Biochemist: The target is a DUF3846 domain-containing protein from Staphylococcaceae.

Target sequence: MSKFLIYDNEKLSLRSVTMKADKEFLKYAYKKLNCDLVEFTSLTPTIDIVADEEGLLKSPIDMNYIYDNETERIIYLTGKLLIVGFENGDVTGLTDEQIEYIKSNVKIDTLPISIFKSLI

Starting minibinder: MKFREFRMRNLTPEEREEYNGRKVFRFFARLLGENLRERFEESGDPEEAEEEVDRIARKLFPSGGPSTRRLYEALREEVLRMLKEAKRR

Predicted starting complex, target first:
Amino acid sequence: MSKFLIYDNEKLSLRSVTMKADKEFLKYAYKKLNCDLVEFTSLTPTIDIVADEEGLLKSPIDMNYIYDNETERIIYLTGKLLIVGFENGDVTGLTDEQIEYIKSNVKIDTLPISIFKSLI
Amino acid sequence: MKFREFRMRNLTPEEREEYNGRKVFRFFARLLGENLRERFEESGDPEEAEEEVDRIARKLFPSGGPSTRRLYEALREEVLRMLKEAKRR
């Protein structure tokens, strides 16, 4: 069993999810993110955010603003997000320590693209 | 497994960050470049255009960590390049 977090950009919620040990991660991610191709973006050296790799090509109406308070990094991604452990080229389940890091340091806001345009 | 996903899993954390950053930068550069081109195309002061690019880029990528600064600089450079190309026409 591997524990991940999933962000739902329509419900604006971050929840725990699990993957059974016999499932392949990419098939799991395609289903959870409703896409055919994913990208991995590094949040920390051991935590990645997984999203639709082609999301910016699908005329998105909103964008997720992901801010890490500890590193002061900003990540922009579209659609639903999976947050996973990532080491040595492989997805790992999140540890309790990694989940606490995310809950303590990471803020995710979803705003319409029109709002981002007005900030420009 | 698609080839791009296989390659991405073998990248360093920094390389994965840069991959996403380039995509995001291109997306925002298009949005900003068209808006600024329209505003400054006819009689815009080039120096005012550069200042506006800097102001907006700092809002999107406030300077803090190294990766945010690199995205800021990439966005700035691409928008200014787009504006210079528009003036040649």

Structural biologist: All structures and outcomes here are computed, with none measured by experiment.

Biochemist: The first trial gives the binder glutamine in place of Asn20 and tryptophan in place of Phe27. Is predicted binding diminished?

Structural biologist: Yes, diminished. In the starting design, Asn20 hydrogen-bonds to target Glu39, and Phe27 rests against the target's hydrophobic Leu56, Met63 and Ile113. Both replacements are larger, but the variant has no reliable pose to show whether either crowds the interface. The start remains the running best.

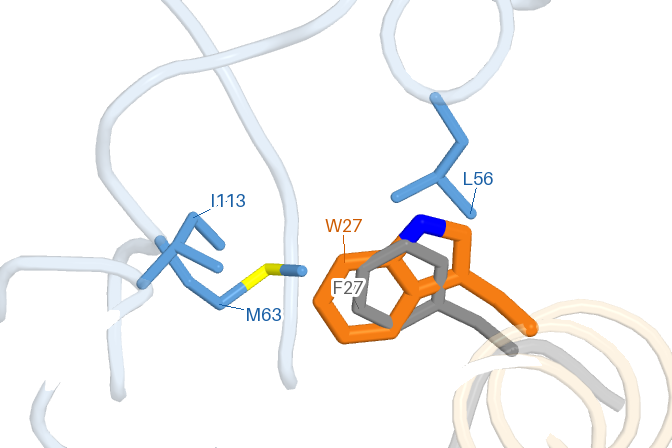
Tryptophan in place of Phe27 near target Leu56, Met63 and Ile113, with the old side chain gray, the new one orange and target residues blue. Dashes in these pictures mark polar contacts in a single prediction; the description keeps to bonds found in a majority of the models.

Biochemist: Take phenylalanine in place of Glu17, isoleucine in place of Leu60 and glutamine in place of Leu71. A weaker or stronger predicted partner?

Structural biologist: Stronger, it appears. Position 17 trades a salt bridge with target Arg73 for packing against that arginine and Ile75, while binder Glu14 takes over the bridge. Ile60 keeps a backbone hydrogen bond to target Tyr76 and adds packing there; position 71 stays marginal. The added nonpolar contact may explain the gain, and all three mutations carry forward.

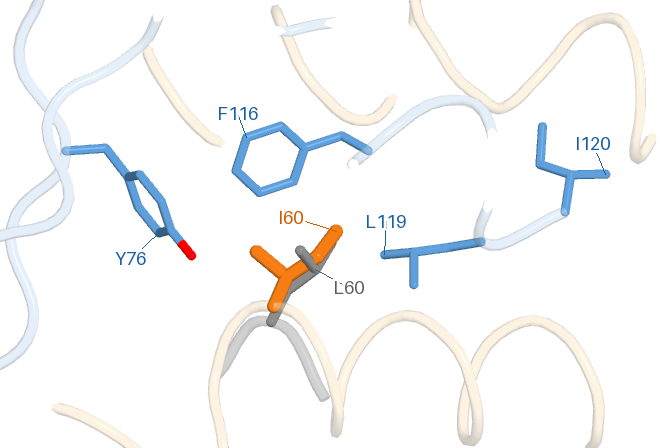
Isoleucine in place of Leu60, with target Tyr76, Phe116, Leu119 and Ile120.

Biochemist: With glutamate in place of both Arg39 and Gly64, does the modelled binder hold on more or less avidly?

Structural biologist: Apparently neither. Binder position 39 loses its packing and hydrogen bond with target Ile120, and position 64 still only grazes target Glu72. Those Arg39 contacts seem dispensable here. The running best stands.

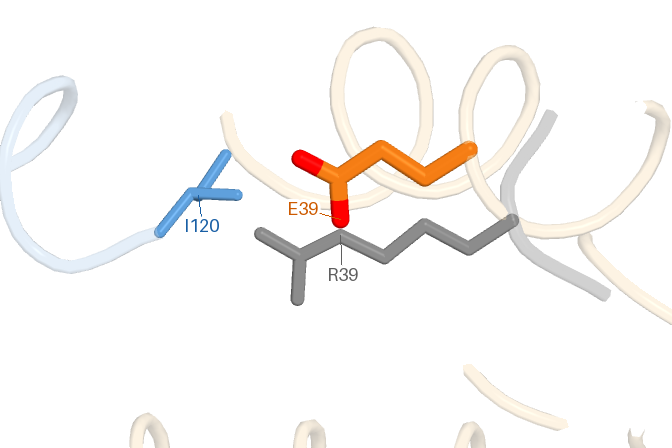
Glutamate in place of Arg39, with target Ile120.

Biochemist: Do isoleucine in place of Glu14 and proline in place of Phe27 make a better or worse binder in the predictions?

Structural biologist: A far worse one, with no dependable pose, so both are dropped. Isoleucine cannot form the salt bridge to target Arg73, while proline removes an aromatic ring and probably distorts the binder's second helix.

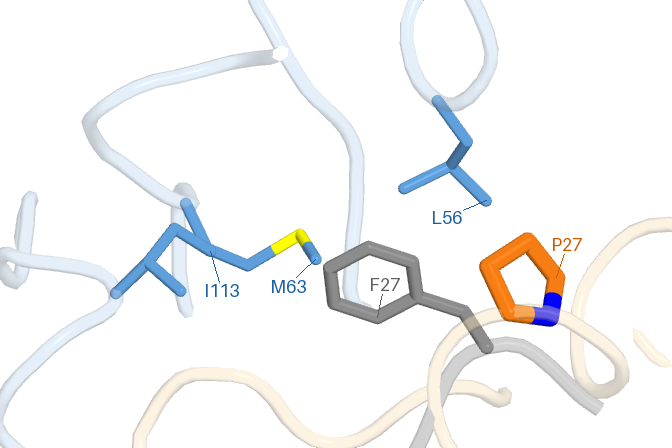
Proline in place of Phe27, overlaid on the earlier pose, with target Leu56, Met63 and Ile113.

Biochemist: Is computed binding diminished with histidine in place of Glu5 and leucine in place of Lys59?

Structural biologist: No, it is about the same. His5 still touches target Leu26 and Leu37 but lacks glutamate's hydrogen bonds to Tyr30 and the Val38 backbone. Leu59 meets target Leu119, as lysine does. The contacts don't explain why the losses cost so little. Neither mutation is kept.

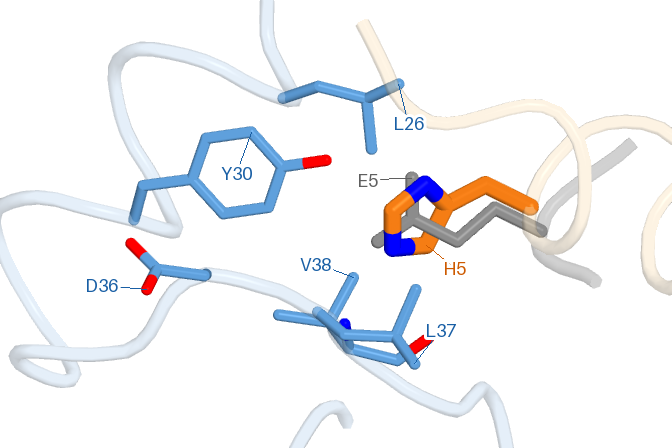
Histidine in place of Glu5, with target Leu26, Tyr30, Asp36, Leu37 and Val38.

Biochemist: What about tyrosine in place of Val24 and glutamine in place of Glu52: weaker or stronger?

Structural biologist: Neither, by prediction. Valine touches only target Tyr76; tyrosine also reaches Leu56, Met63 and Leu77 and hydrogen-bonds to the Thr78 backbone. Position 52 loses its faint contacts, and some packing disappears elsewhere. A wider footprint brings no net gain, so the running best stays.

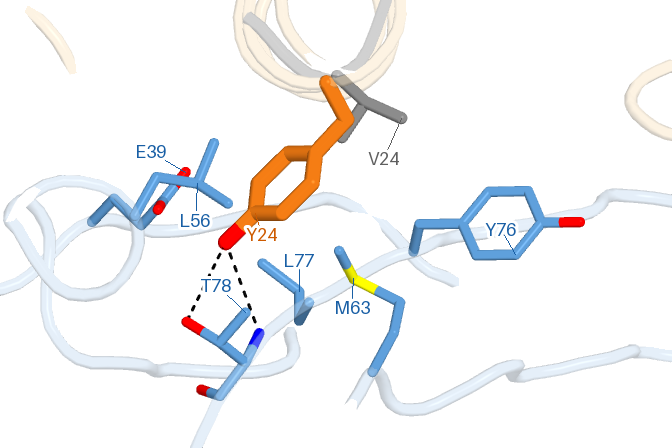
Tyrosine in place of Val24, with target Glu39, Leu56, Met63, Tyr76, Leu77 and Thr78.

Biochemist: After tryptophan in place of Phe27 and valine in place of Glu52, is modelled binding more or less avid?

Structural biologist: More avid, it seems, and both are kept. Trp27 lies against the same target Leu56, Met63 and Ile113, perhaps covering them more fully, while Val52 makes no lasting contact. The first trial's setback therefore may reflect the accompanying mutation or the different background.

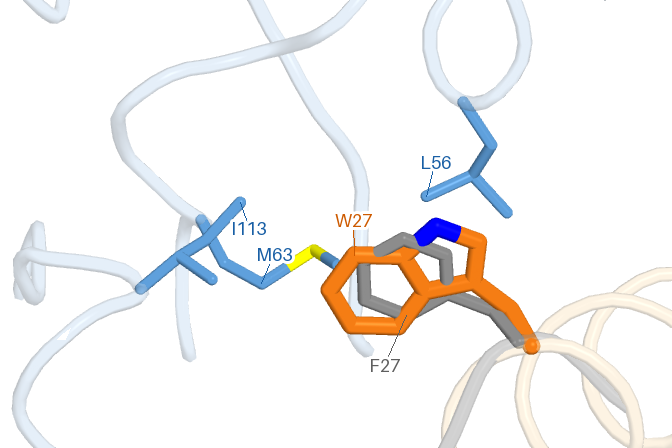
Tryptophan in place of Phe27, with target Leu56, Met63 and Ile113.

Biochemist: How do the predictions judge leucine in place of both Pro13 and Arg16, with alanine in place of Gly64?

Structural biologist: A far worse binder, without a credible pose, and we leave it behind. In the running best, Pro13 sits against target Pro45, and Arg16 lies along target Phe40 and Phe86 while pairing with Asp48. Leucine cannot supply that charge, a plausible cause, though the three mutations aren't separated.

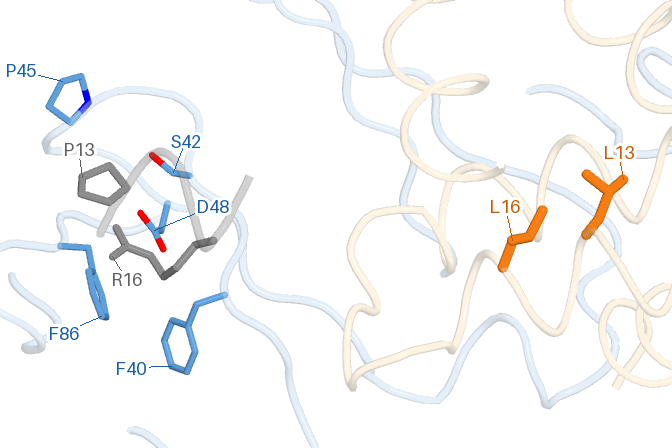
Leucine in place of Arg16 and Pro13, overlaid on the earlier pose, with target Phe40, Ser42, Pro45, Asp48 and Phe86.

Biochemist: Is predicted binding diminished with alanine in place of Pro13 and glutamate in place of Arg39?

Structural biologist: Yes, so neither is kept. Ala13 merely brushes target Pro45, and binder position 39 lets go of target Ile120. Since that glutamate is tolerated in an earlier background, suspicion falls on losing proline, which also suits the start of a helix.

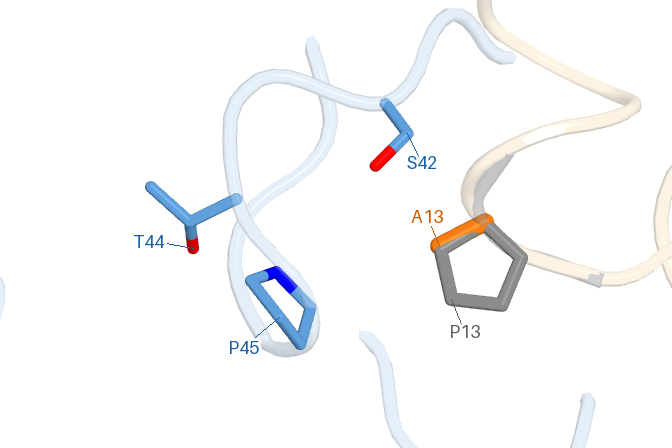
Alanine in place of Pro13, with target Ser42, Thr44 and Pro45.

Biochemist: Consider histidine in place of Arg39, glutamate in place of Arg55 and serine in place of Gln71. Weaker or stronger?

Structural biologist: Weaker, the modelling suggests, and all are dropped. The arginines hydrogen-bond to the backbone of target Ile120 and Leu119 respectively, whereas none of the replacements holds a contact. Releasing both holds on the end of the target chain may cost more than releasing one.

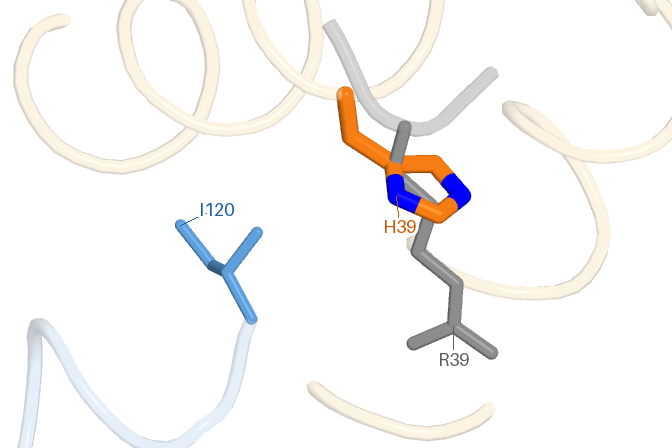
Histidine in place of Arg39, with target Ile120.

Biochemist: With threonine in place of Arg4 and valine in place of Ile56, is binding expected to be more or less avid?

Structural biologist: More avid, and both enter the running best. The contacts offer no explanation: position 4 nearly withdraws from target Glu53, and position 56 keeps target Leu119 but loses Ile120.

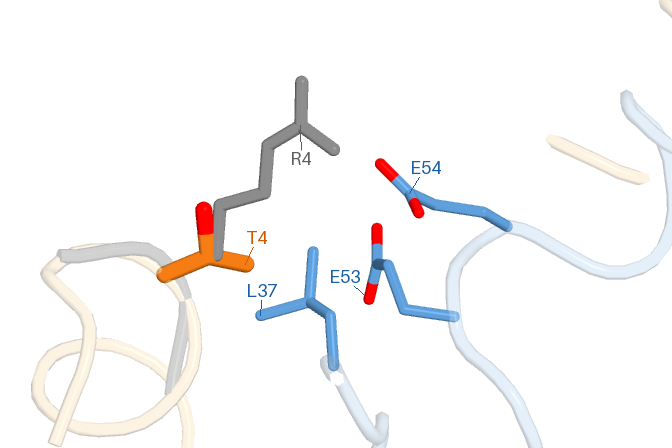
Threonine in place of Arg4, with target Leu37, Glu53 and Glu54.

Biochemist: Do tyrosine in place of Phe17 and methionine in place of Leu32 yield a better or worse predicted binder?

Structural biologist: A worse one. Tyr17 retains the packing on target Arg73 and Ile75 and adds a hydrogen bond to the Ile74 backbone; Met32 still meets target Ile120. Binder Arg55 and Thr68 lose contacts, but others appear, leaving the cause unclear. The running best is unchanged.

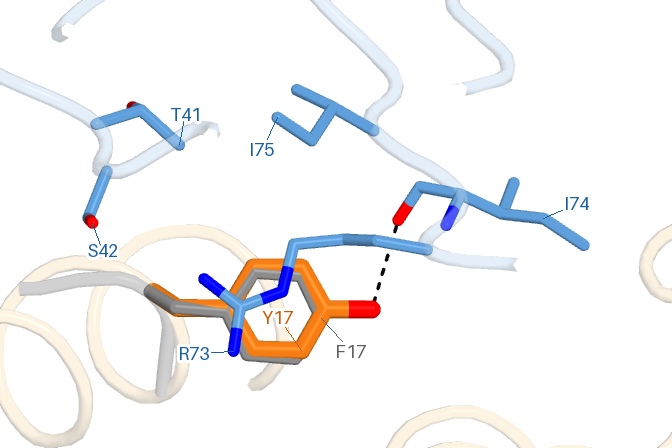
Tyrosine in place of Phe17, with target Thr41, Ser42, Arg73, Ile74 and Ile75.

Biochemist: Is modelled binding diminished with lysine in place of Arg16, arginine in place of Tyr19 and phenylalanine in place of Leu36?

Structural biologist: Yes, greatly, and none is kept. Lys16 preserves the bridge to target Asp48 but loses Phe86. Arg19 swaps packing and a hydrogen bond with target Glu53 for salt bridges to Glu39 and Glu53, and Phe36 leaves target Ile120. Extra charge pairs apparently cannot replace the lost packing.

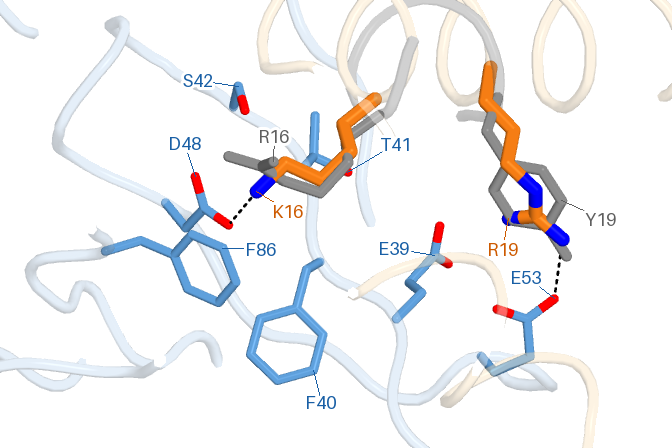
Lysine in place of Arg16 and arginine in place of Tyr19, with target Glu39, Phe40, Asp48, Glu53, Phe86 and neighbors.

Biochemist: Next come threonine in place of Phe17, tyrosine in place of Asn35 and valine in place of Lys59. A weaker or stronger partner?

Structural biologist: Much weaker in the predictions, so all are discarded. Thr17 hydrogen-bonds to the target's Ser42 backbone but abandons Arg73 and Ile75, and binder Pro13 and Glu14 lose their contacts too. Tyr35 adds target Lys117 and Val59 keeps target Leu119, so the missing ring at 17 is the likelier cause.

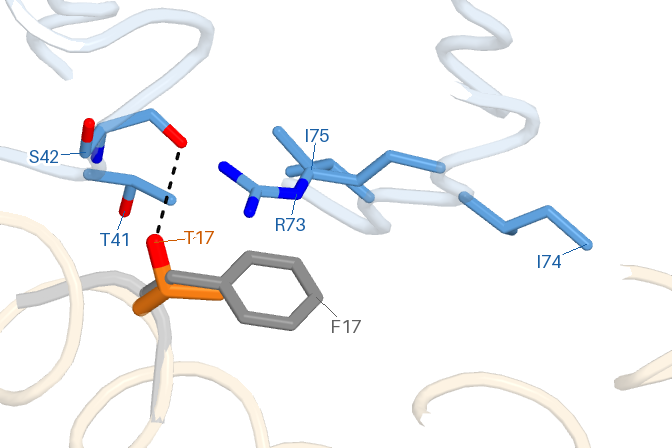
Threonine in place of Phe17, with target Thr41, Ser42, Arg73, Ile74 and Ile75.

Biochemist: After methionine in place of Arg9 and proline in place of Asn35, is computed binding more or less avid?

Structural biologist: More avid, it seems, and both carry forward. Arg9 touches target Phe86 and Gly89, whereas Met9 lies against Phe40 and Phe86, an aromatic surface well suited to a flexible, nonpolar chain. Pro35 keeps the contact with target Ile120. Neither can be credited alone.

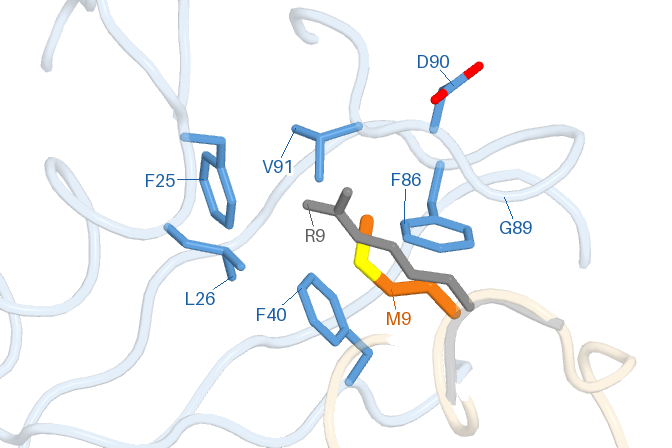
Methionine in place of Arg9, with target Phe40, Phe86, Gly89 and neighbors.

Biochemist: Would glutamine in place of Arg16 and phenylalanine in place of Leu32 make the predicted binder better or worse?

Structural biologist: Far worse, with no trustworthy pose, so the running best holds. Glutamine cannot form a salt bridge with target Asp48, and phenylalanine brings extra bulk where leucine meets target Ile120. Every Arg16 replacement so far accompanies a large decline, though always alongside other mutations.

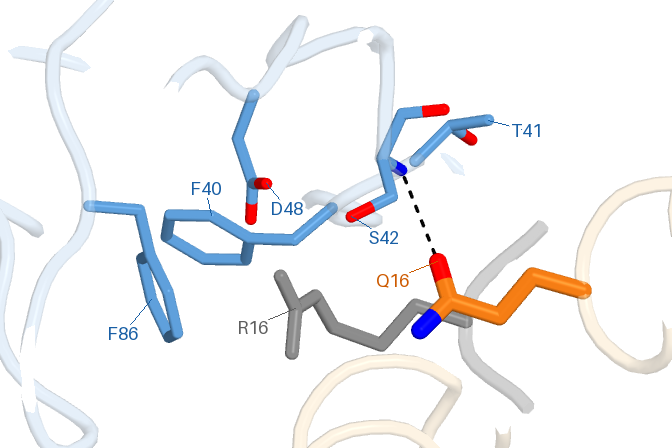
Glutamine in place of Arg16, with target Phe40, Thr41, Ser42, Asp48 and Phe86.

Biochemist: Is predicted binding diminished with asparagine in place of Met8, phenylalanine in place of Met9 and arginine in place of Ile60?

Structural biologist: Yes, severely; the pose is uncertain and none is retained. Both methionines normally touch target Phe40, and Ile60 nestles against target Tyr76, Phe116 and Leu119. A charge in that hydrophobic patch could be costly, as could the changes beside Phe40.

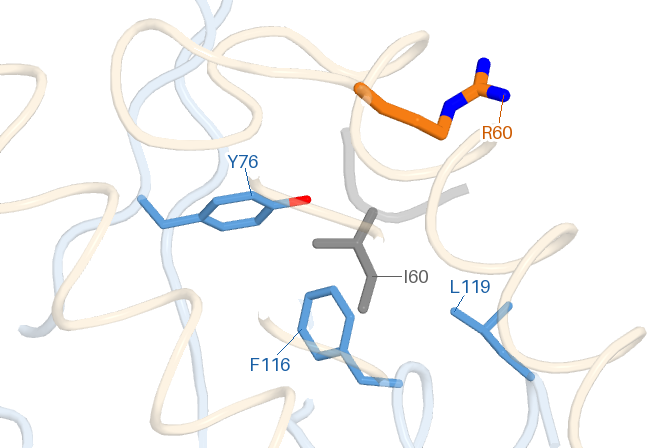
Arginine in place of Ile60, overlaid on the earlier pose, with target Tyr76, Phe116 and Leu119.

Biochemist: Take isoleucine in place of Glu5, arginine in place of Met8, methionine in place of Phe28 and histidine in place of Gly64. Weaker or stronger?

Structural biologist: Far weaker, as modelled, and all are dropped. Ile5 loses glutamate's hydrogen bonds and most of its packing, while Arg8 leaves target Glu39 and Phe40 to pair with Glu53. Met28 keeps target Tyr76 and Phe116, and His64 meets target Glu72. The pose shifts and the binder's first two residues detach, suggesting trouble around its first helix.

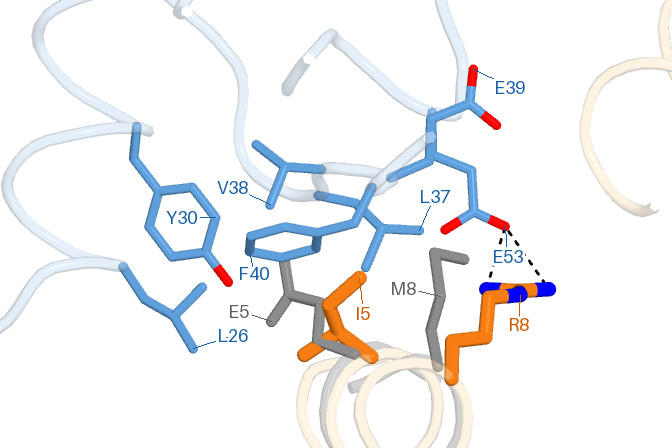
Isoleucine in place of Glu5 and arginine in place of Met8, with target Leu26, Tyr30, Phe40, Glu53 and neighbors.

Biochemist: With leucine in place of Met8, glutamine in place of Asn20, alanine in place of Gly65 and aspartate in place of Ser67, is predicted binding more or less avid?

Structural biologist: More avid, and all four are kept. Leu8 retains target Glu39 but loses Phe40. Gln20 preserves contacts with target Thr41 and the Tyr76 backbone and also reaches Leu77. Ala65 settles against target Glu72, and Asp67 forms a salt bridge with target Arg73. These gains may add up. Both mutations from the first trial are now present, so their effect seems to depend on context.

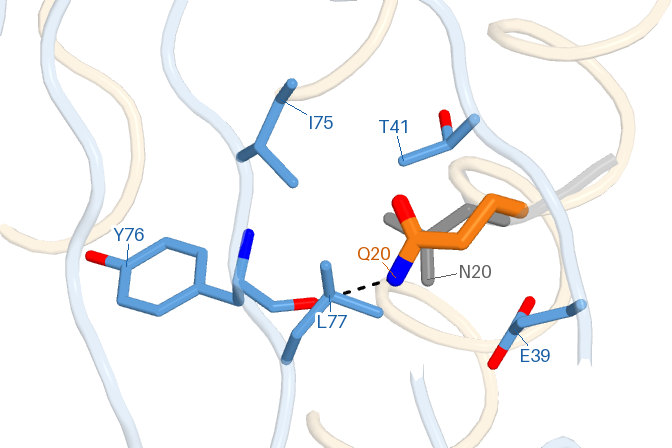
Glutamine in place of Asn20, with target Glu39, Thr41, Ile75, Tyr76 and Leu77.

Biochemist: Which design is best overall?

Structural biologist: That one, with a confidently modelled interface and far better predicted binding than the start.

Final sequence: MKFTEFRLMNLTPEERFEYQGRKVFRWFARLLGEPLRERFEESGDPEEAEEVVDRVARKIFPSGAPDTRRQYEALREEVLRMLKEAKRR

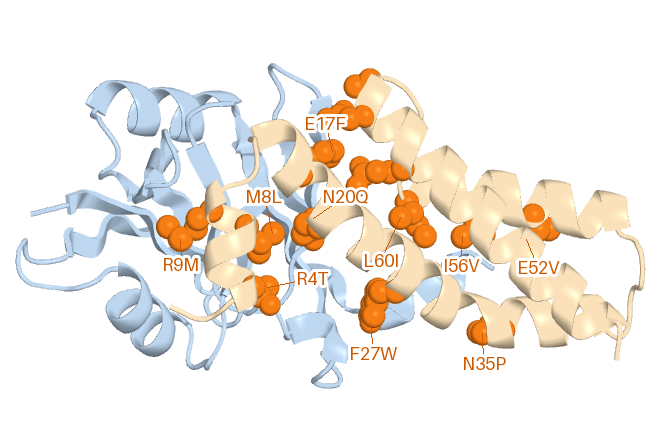
The final complex, with the target pale blue, the binder pale orange and side chains that differ from the start as orange spheres.

Biochemist: What does this target want from a binder?

Structural biologist: The predictions favor nonpolar coverage, though mutations made in groups leave individual credit uncertain. That means binder Trp27 against target Leu56, Met63 and Ile113, Phe17 against target Arg73 and Ile75, Met9 against target Phe40 and Phe86, Ile60 against target Tyr76, and Pro13 against target Pro45.

They also favor well-placed charges: arginine at binder position 16, which combines aromatic packing with a bridge to target Asp48, and acids at 14 and 67 beside target Arg73. Binder Glu5, Lys23 and Arg55 supply further polar contacts.

They argue against replacing Arg16, shrinking Phe17, putting proline at 27, or adding arginine at 8 or 60. Extra hydrogen bonds and salt bridges are no guarantee of better predicted binding, especially when packing is lost.